User: The target is a GIY-YIG nuclease superfamily protein from the Rhizobium/Agrobacterium group: MSGFVYMMSDKPRGVIYTGVTSDLQARVWEHRNAVQKGYTEKYKAKNLVWFETHPNIVLAIQREKSLKRYMREWKIRLVEELNPTWLDLFERIHEVKNAYVPHENTLASGDYN

The starting nanobody is: ELQLVESGGGLVQAGGSLTVSCAASGRTVSDADMGWSRQAPGKERELVAVIDSLGYIIYADTVKGRFTISRDNAKNTLYLQMNSLKPEDTAMYYCAALDDATDDQYYWGQGTQVTVSG

The two are predicted to dock like this:
């Protein structure tokens, strides 16, 4: 079962909400529609500004826990590398590709153990 | 307590190369989120590179393709290899780490100066 880690925002360099799901389109739709019901401040972030595809949900959950601890500037850099103008990606989920890629430099550095 | 000490800075000519190091002590950093930032006089500190606890790597646009971040877990040390240096790379370079034993607290080093003359 594929997993997705994603970031929602209200504007360029605005608030950033980080989440994880097995169904990106359905989860983002829920975010977008929760504000229409007058819900809490966490639903102000209606734009999908970044996401990453993982081969299974367990890996996506691990990644999401890590991303939640990132410094704000690190999260902003992830968004801007994929999506420099902070466009809402909701209608383009099937067109945008951002799959997890192993980092070879880190693997080489960690092989001593 | 986690301590970070940067070293390896210096004066280098434009087009040259330099490696800066960040030696960690007090705790193992193999499972930490770590990164390099830099600050030039009169400017805000800016991100240079990140290597997270899962090994994922991020670079600032201004250094991508020229700089390489790496971590040597056996030496508990973070590196930044800087190639094709430009005068605009002149800055104090700071190492930062978040270890998962501390709640939302990043540790910062004191910095190492890199000066690129043209």
């Amino acid at each position: 079962m594929s997993g997705f880690v994603y970031m929602m925002s209200d504007k360029p360099r605005g608030v950033i909400y980080t989440g994880v799901t097995s169904d990106l389109q359905a989860r983002v739709w829920e975010h977008r529609n929760a504000v229409q019901k007058g819900y809490t401040e966490k639903y102000k972030a209606k734009n999908l500004v970044w996401f990453e595809t993982h081969p299974n949900i367990v890996l996506a959950i691990q990644r999401e826990k890590s991303l939640k601890r990132y410094m704000r500037e690190w999260k902003i850099r992830l968004v801007e590398e994929l999506n420099p103008t902070w466009l809402d990606l909701f209608e383009r989920i099937h067109e945008v590709k951002n799959a997890y890629v192993p980092h070879e430099n880190t693997l080489a550095s960690g092989d001593y153990n | 307590e986690l301590q970070l000490v940067e070293s390896g800075g210096g004066l280098v000519q434009a087009g040259g190369s330099l490696t800066v190091s960040c030696a960690a002590s007090g705790r193992t950093v193999s499972d930490a989120d770590m990164g390099w930032s830099r600050q030039a006089p009169g400017k805000e500190r800016e991100l240079v590179a990140v290597i997270d606890s899962l090994g994922y790597i991020i670079y600032a646009d201004t250094v991508k393709g020229r700089f390489t971040i790496s971590r040597d877990n056996a030496k508990n040390t973070l590196y930044l290899q800087m190639n094709s240096l430009k005068p605009e790379d002149t800055a104090m370079y700071y190492c930062a780490a978040l270890d998962d034993a501390t709640d939302d607290q990043y540790y910062w080093g004191q910095g190492t100066q890199v000066t690129v003359s043209g």

Where do they meet?

Expert: The site is mostly helical, with the target's Tyr70, Met71, Trp74 and Leu78 offering hydrophobic surface alongside Arg63, Arg69 and Arg77. All three nanobody CDR loops and some framework residues take part. Numbering is sequential along each chain. Every structure and binding effect here is computed, not measured.

User: With the start as incumbent, what about binder isoleucine 58 to proline and tyrosine 59 to tryptophan?

Expert: A large predicted loss. In CDR2, Ile58 rests against target Tyr70, Arg77 and Leu78, and Tyr59's backbone hydrogen-bonds to that arginine. Proline may distort this stretch, but the mutant has no reliable pose to inspect.

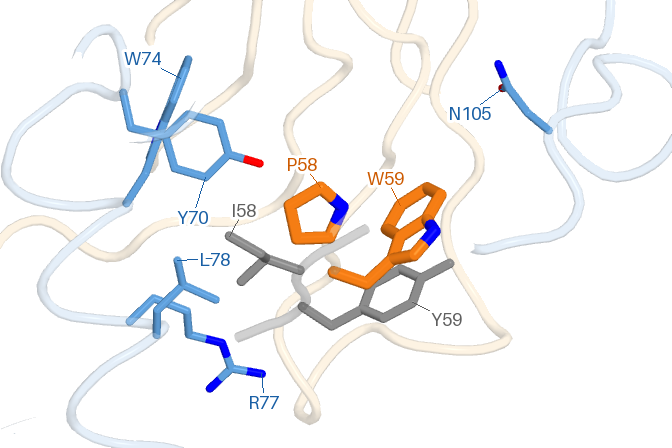
Isoleucine 58 to proline and tyrosine 59 to tryptophan near target Arg77, with old side chains gray, new ones orange and target residues blue. Only one of the repeated predictions is pictured each time, with dashes for its possible hydrogen bonds; a bond that most other predictions lack is treated as absent in the text.

User: Valine 50 to glutamine with serine 53 to lysine?

Expert: Predicted affinity falls sharply. Val50 touches target Trp74, while Ser53 grazes target Ser66 and Arg69. The mutant's placement is uncertain; a polar group against the ring or positive charge near arginine could be responsible.

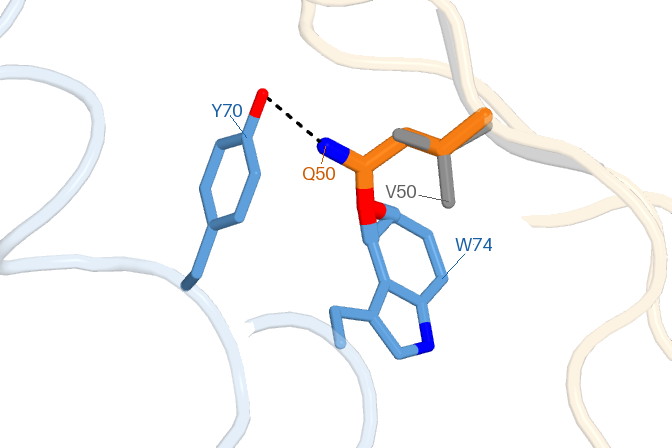
Valine 50 to glutamine beside target Tyr70 and Trp74.

User: Aspartate 52 to phenylalanine with glycine 55 to glutamine?

Expert: The calculation strongly disfavors them. Asp52 forms a salt bridge with target Arg63 and a hydrogen bond with target Tyr70, neither possible for phenylalanine's side chain. Gly55 only brushes target His103. No dependable pose emerges.

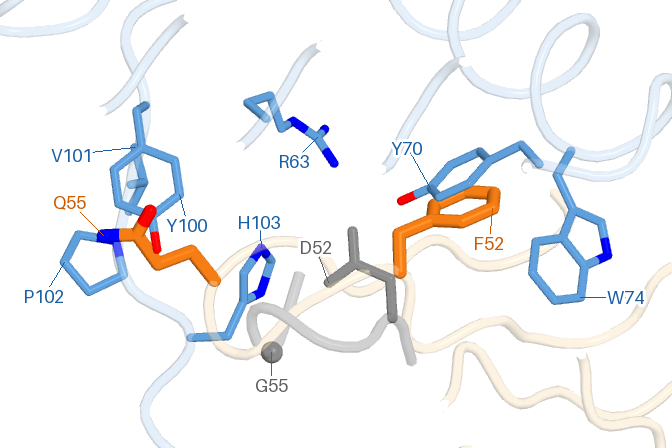
Aspartate 52 to phenylalanine and glycine 55 to glutamine, overlaid on the earlier pose near target Arg63 and His103.

User: Aspartate 52 to tyrosine with tyrosine 56 to tryptophan?

Expert: Another large predicted loss. Asp52's charge disappears, and a bulkier ring replaces Tyr56, which lies against target Arg63, Tyr100 and His103. Either could explain why the model cannot settle the complex.

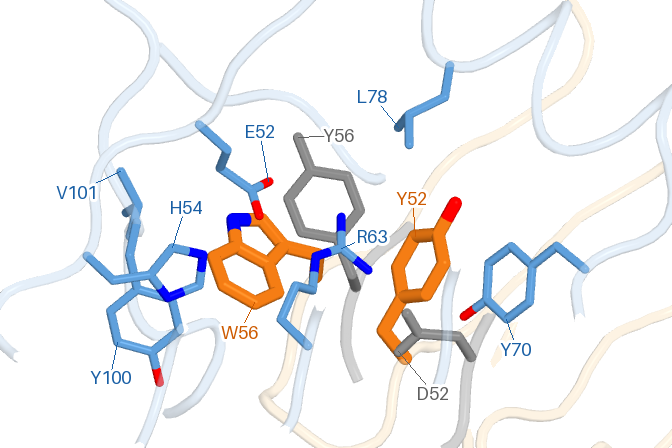
Aspartate 52 to tyrosine and tyrosine 56 to tryptophan near target Arg63 and Tyr100.

User: Tyrosine 56 to serine alone?

Expert: Predicted affinity drops steeply. This single substitution leaves no trustworthy pose, suggesting that the ring's packing around target Arg63 and Tyr100 is important and serine is too small to replace it.

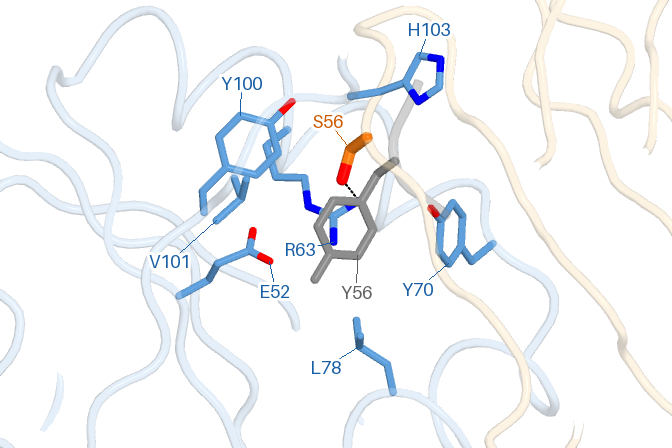
Tyrosine 56 to serine near target Arg63, Tyr100 and His103.

User: Valine 50 to tryptophan with glycine 55 to asparagine?

Expert: This mutant is heavily disfavored by the calculation and cannot be placed reliably. Tryptophan may crowd target Trp74 where valine fits, or CDR2 may need glycine's flexibility.

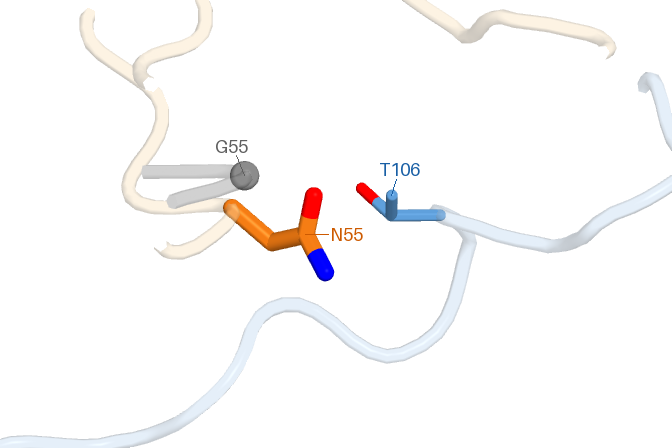
Glycine 55 to asparagine near target Thr106.

User: Aspartate 33 to leucine?

Expert: Predicted affinity is essentially unchanged, so the start remains the incumbent. This CDR1 position extends its contact from target Trp74 to Arg69 and Tyr70 too. Binder Asp52 gains a hydrogen bond to target Ser66, and binder Asp104 a salt bridge to Arg69, while binder Tyr106 loses its bond to the target's Met71 backbone. More contacts need not mean a better design.

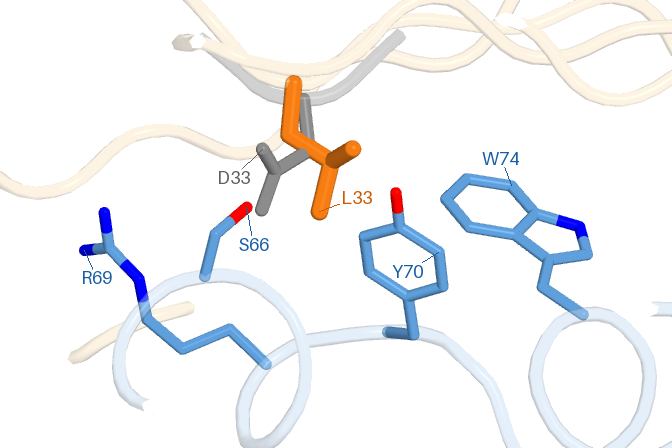
Aspartate 33 to leucine beside target Arg69, Tyr70 and Trp74.

User: Isoleucine 58 to lysine with leucine 98 to tryptophan?

Expert: The predicted loss is large, with no credible pose. Lysine would replace hydrophobic packing with positive charge near target Arg77, and tryptophan may be too big where CDR3's Leu98 meets target Arg69.

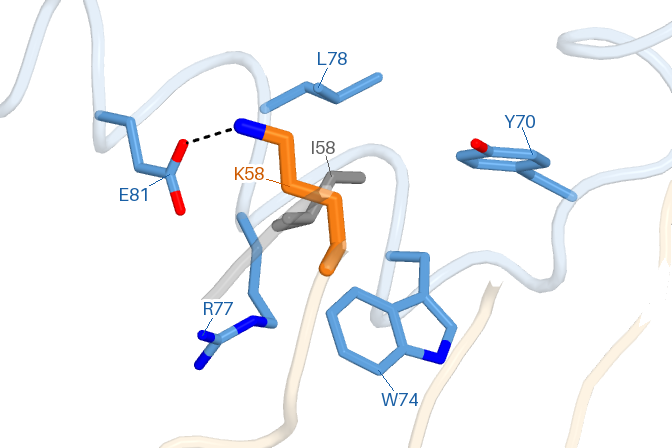
Isoleucine 58 to lysine near target Arg77 and Leu78.

User: Aspartate 33 to leucine again, with aspartate 100 to glutamate?

Expert: A predicted gain, making this the incumbent. Leu33 again touches target Arg69, Tyr70 and Trp74. Binder Glu100 keeps aspartate's contact with Arg69 and adds a backbone hydrogen bond to it. Since Leu33 alone is neutral, glutamate seems to make the difference, perhaps in cooperation with it.

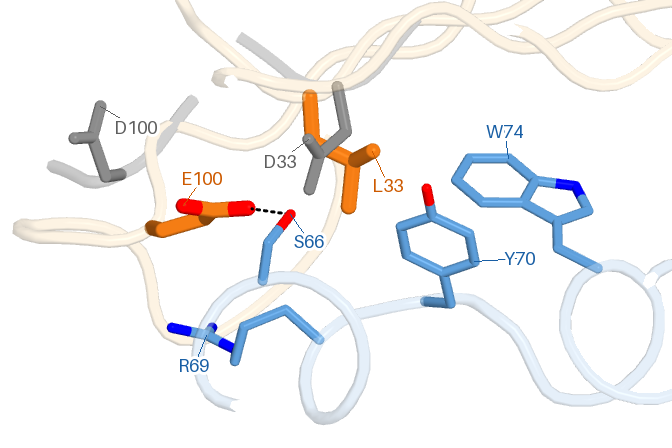
Aspartate 33 to leucine and aspartate 100 to glutamate around target Ser66 and Arg69.

User: Aspartate 31 to leucine with isoleucine 58 to leucine?

Expert: Predicted affinity rises, and both substitutions join the incumbent. Leu58 trades target Tyr70 for Trp74 while keeping Arg77 and Leu78. Binder position 31 has no steady contact before or after, so repacking at 58 is the likelier cause, though it is not isolated.

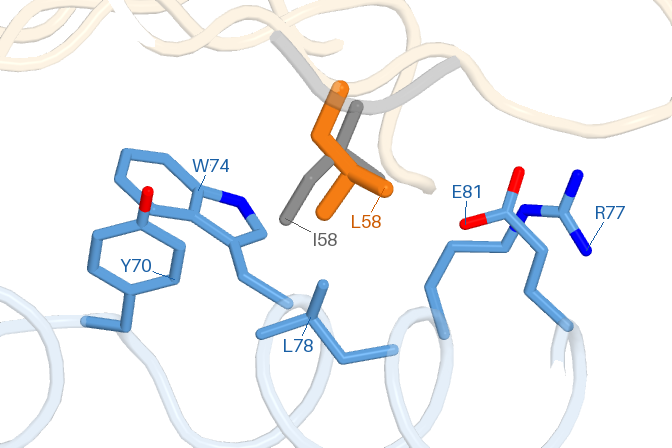
Isoleucine 58 to leucine beside target Trp74, Arg77 and Leu78.

User: Leucine 54 to tyrosine with isoleucine 57 to leucine?

Expert: The calculation is about indifferent, and the incumbent stays. Tyr54 adds a hydrogen bond to target Gln62 but gives up leucine's contact with target Arg63, possibly an even trade. Either residue at 57 touches target His103.

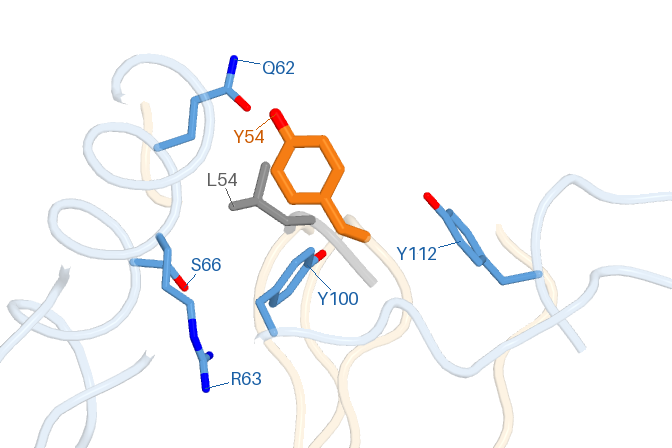
Leucine 54 to tyrosine near target Gln62 and Arg63.

User: Isoleucine 51 to phenylalanine with tyrosine 106 to glutamine?

Expert: Predicted affinity falls a long way, leaving the pose unresolved. Binder Tyr106 lies against target Met71 and Trp74 and hydrogen-bonds to the Arg69 backbone; glutamine probably cannot match that. Ile51 has no steady target contact, but phenylalanine could disturb the nanobody's fold.

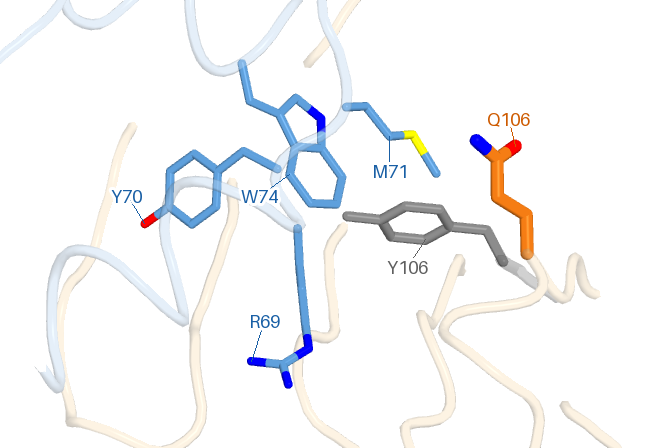
Tyrosine 106 to glutamine near target Met71 and Trp74.

User: Aspartate 52 to threonine with serine 53 to glutamate?

Expert: The pair is strongly disfavored by the calculation. The incumbent's Asp52 bonds to target Arg63, Ser66 and Tyr70, while Ser53 makes no lasting contact. No convincing pose remains, so moving the acid one position along apparently does not compensate.

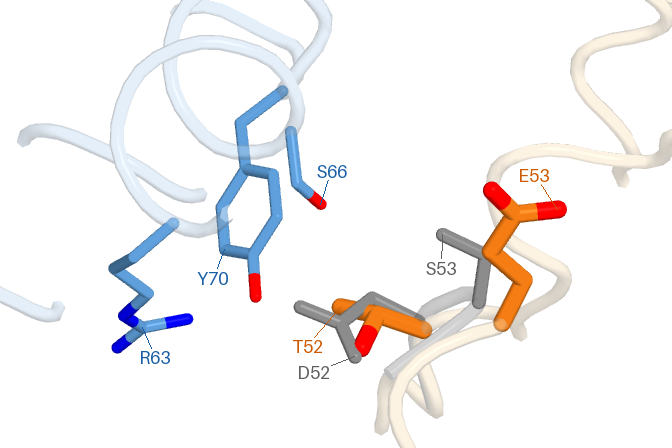
Aspartate 52 to threonine and serine 53 to glutamate, overlaid on the earlier pose near target Arg63 and Ser66.

User: Glutamate 100 to histidine with aspartate 103 to tyrosine?

Expert: They bring a large predicted loss. Glu100 engages target Ser66 and Arg69, whereas His100 holds neither. Tyr103 keeps aspartate's backbone bond to Arg69 and adds packing, but the pose shifts, binder Leu33 loses Arg69, and binder Asp52 loses Ser66. Either substitution could drive the shift.

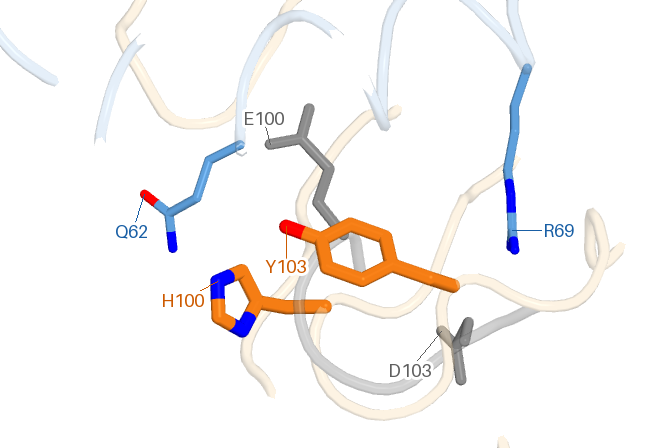
Glutamate 100 to histidine and aspartate 103 to tyrosine near target Gln62 and Arg69, with the old binder overlaid on the new pose.

User: Valine 50 to phenylalanine with leucine 98 to serine?

Expert: Predicted affinity plunges. Phenylalanine may overfill valine's space against target Trp74, and serine offers little to replace leucine against target Arg69. Without a reliable pose, both remain inferences.

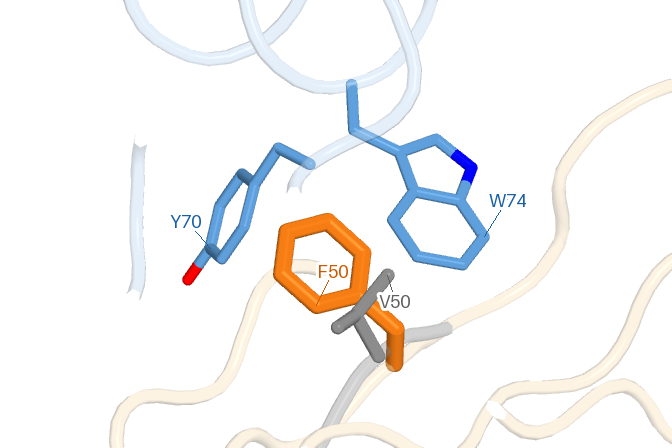
Valine 50 to phenylalanine beside target Tyr70 and Trp74.

User: Leucine 33 to isoleucine?

Expert: The calculation favors it, and it becomes the incumbent. Both isomers touch target Arg69, Tyr70 and Trp74, and binder Ile57 loses target His103, so the contacts do not explain the gain. Isoleucine's shape may simply fit better.

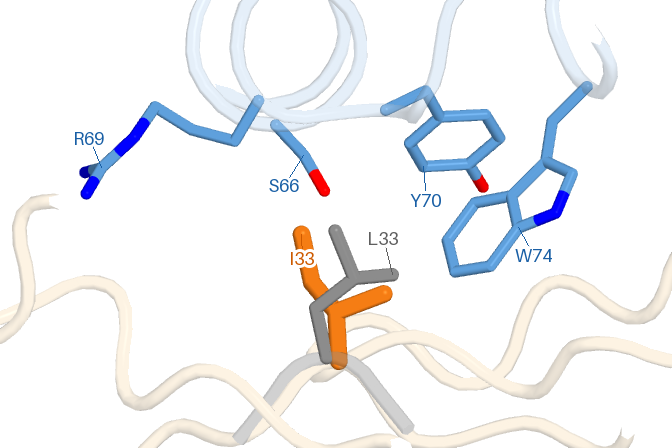
Leucine 33 to isoleucine beside target Arg69, Tyr70 and Trp74.

User: Isoleucine 33 to valine?

Expert: A large predicted loss, so Ile33 stays. Valine keeps target Tyr70 and Trp74 but misses Arg69. Binder Glu100 also loses target Ser66, and binder Asp52 stops packing against Tyr70. Isoleucine's extra carbon may help support these neighboring contacts.

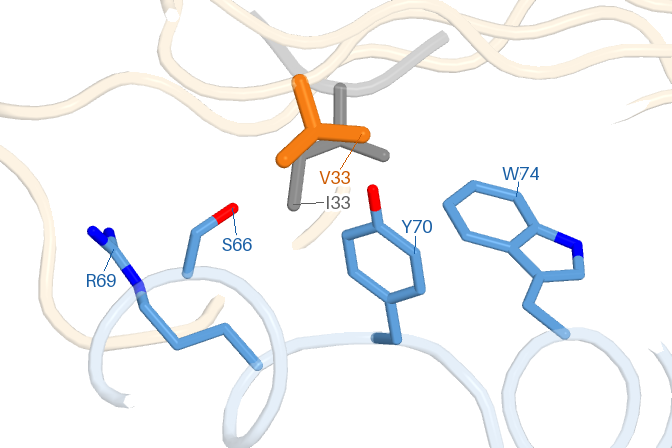
Isoleucine 33 to valine near target Ser66, Arg69 and Tyr70.

User: Which design ranks best overall?

Expert: The one with Leu31, Ile33, Leu58 and Glu100, a large predicted gain over the start: ELQLVESGGGLVQAGGSLTVSCAASGRTVSLAIMGWSRQAPGKERELVAVIDSLGYILYADTVKGRFTISRDNAKNTLYLQMNSLKPEDTAMYYCAALDEATDDQYYWGQGTQVTVSG

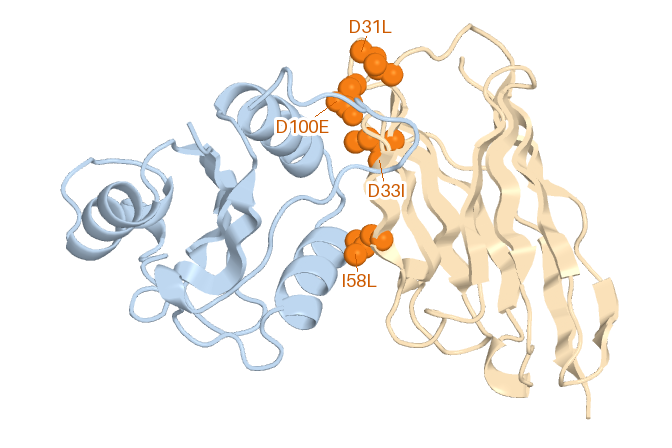
The final complex, with the target pale blue, the binder pale orange and side chains differing from the start as orange spheres.

User: What does this target want from a binder?

Expert: The predictions favor closely sized aliphatic side chains around target Trp74: binder Ile33, Val50 and Leu58. They also favor acids at binder 52, facing target Arg63, Ser66 and Tyr70, and at binder 100, where glutamate reaches Ser66 and Arg69. Binder Tyr56 and Tyr106 supply aromatic packing. Framework Leu47 and Trp108 add packing, and Asp61 and Lys64 add salt bridges, though these are untested.

The calculation disfavors shrinking binder 33 to valine or 56 to serine. Paired substitutions suggest, less certainly, avoiding bulky or polar residues at 50, proline or lysine at 58, and replacement of Asp52, Leu98 or Tyr106.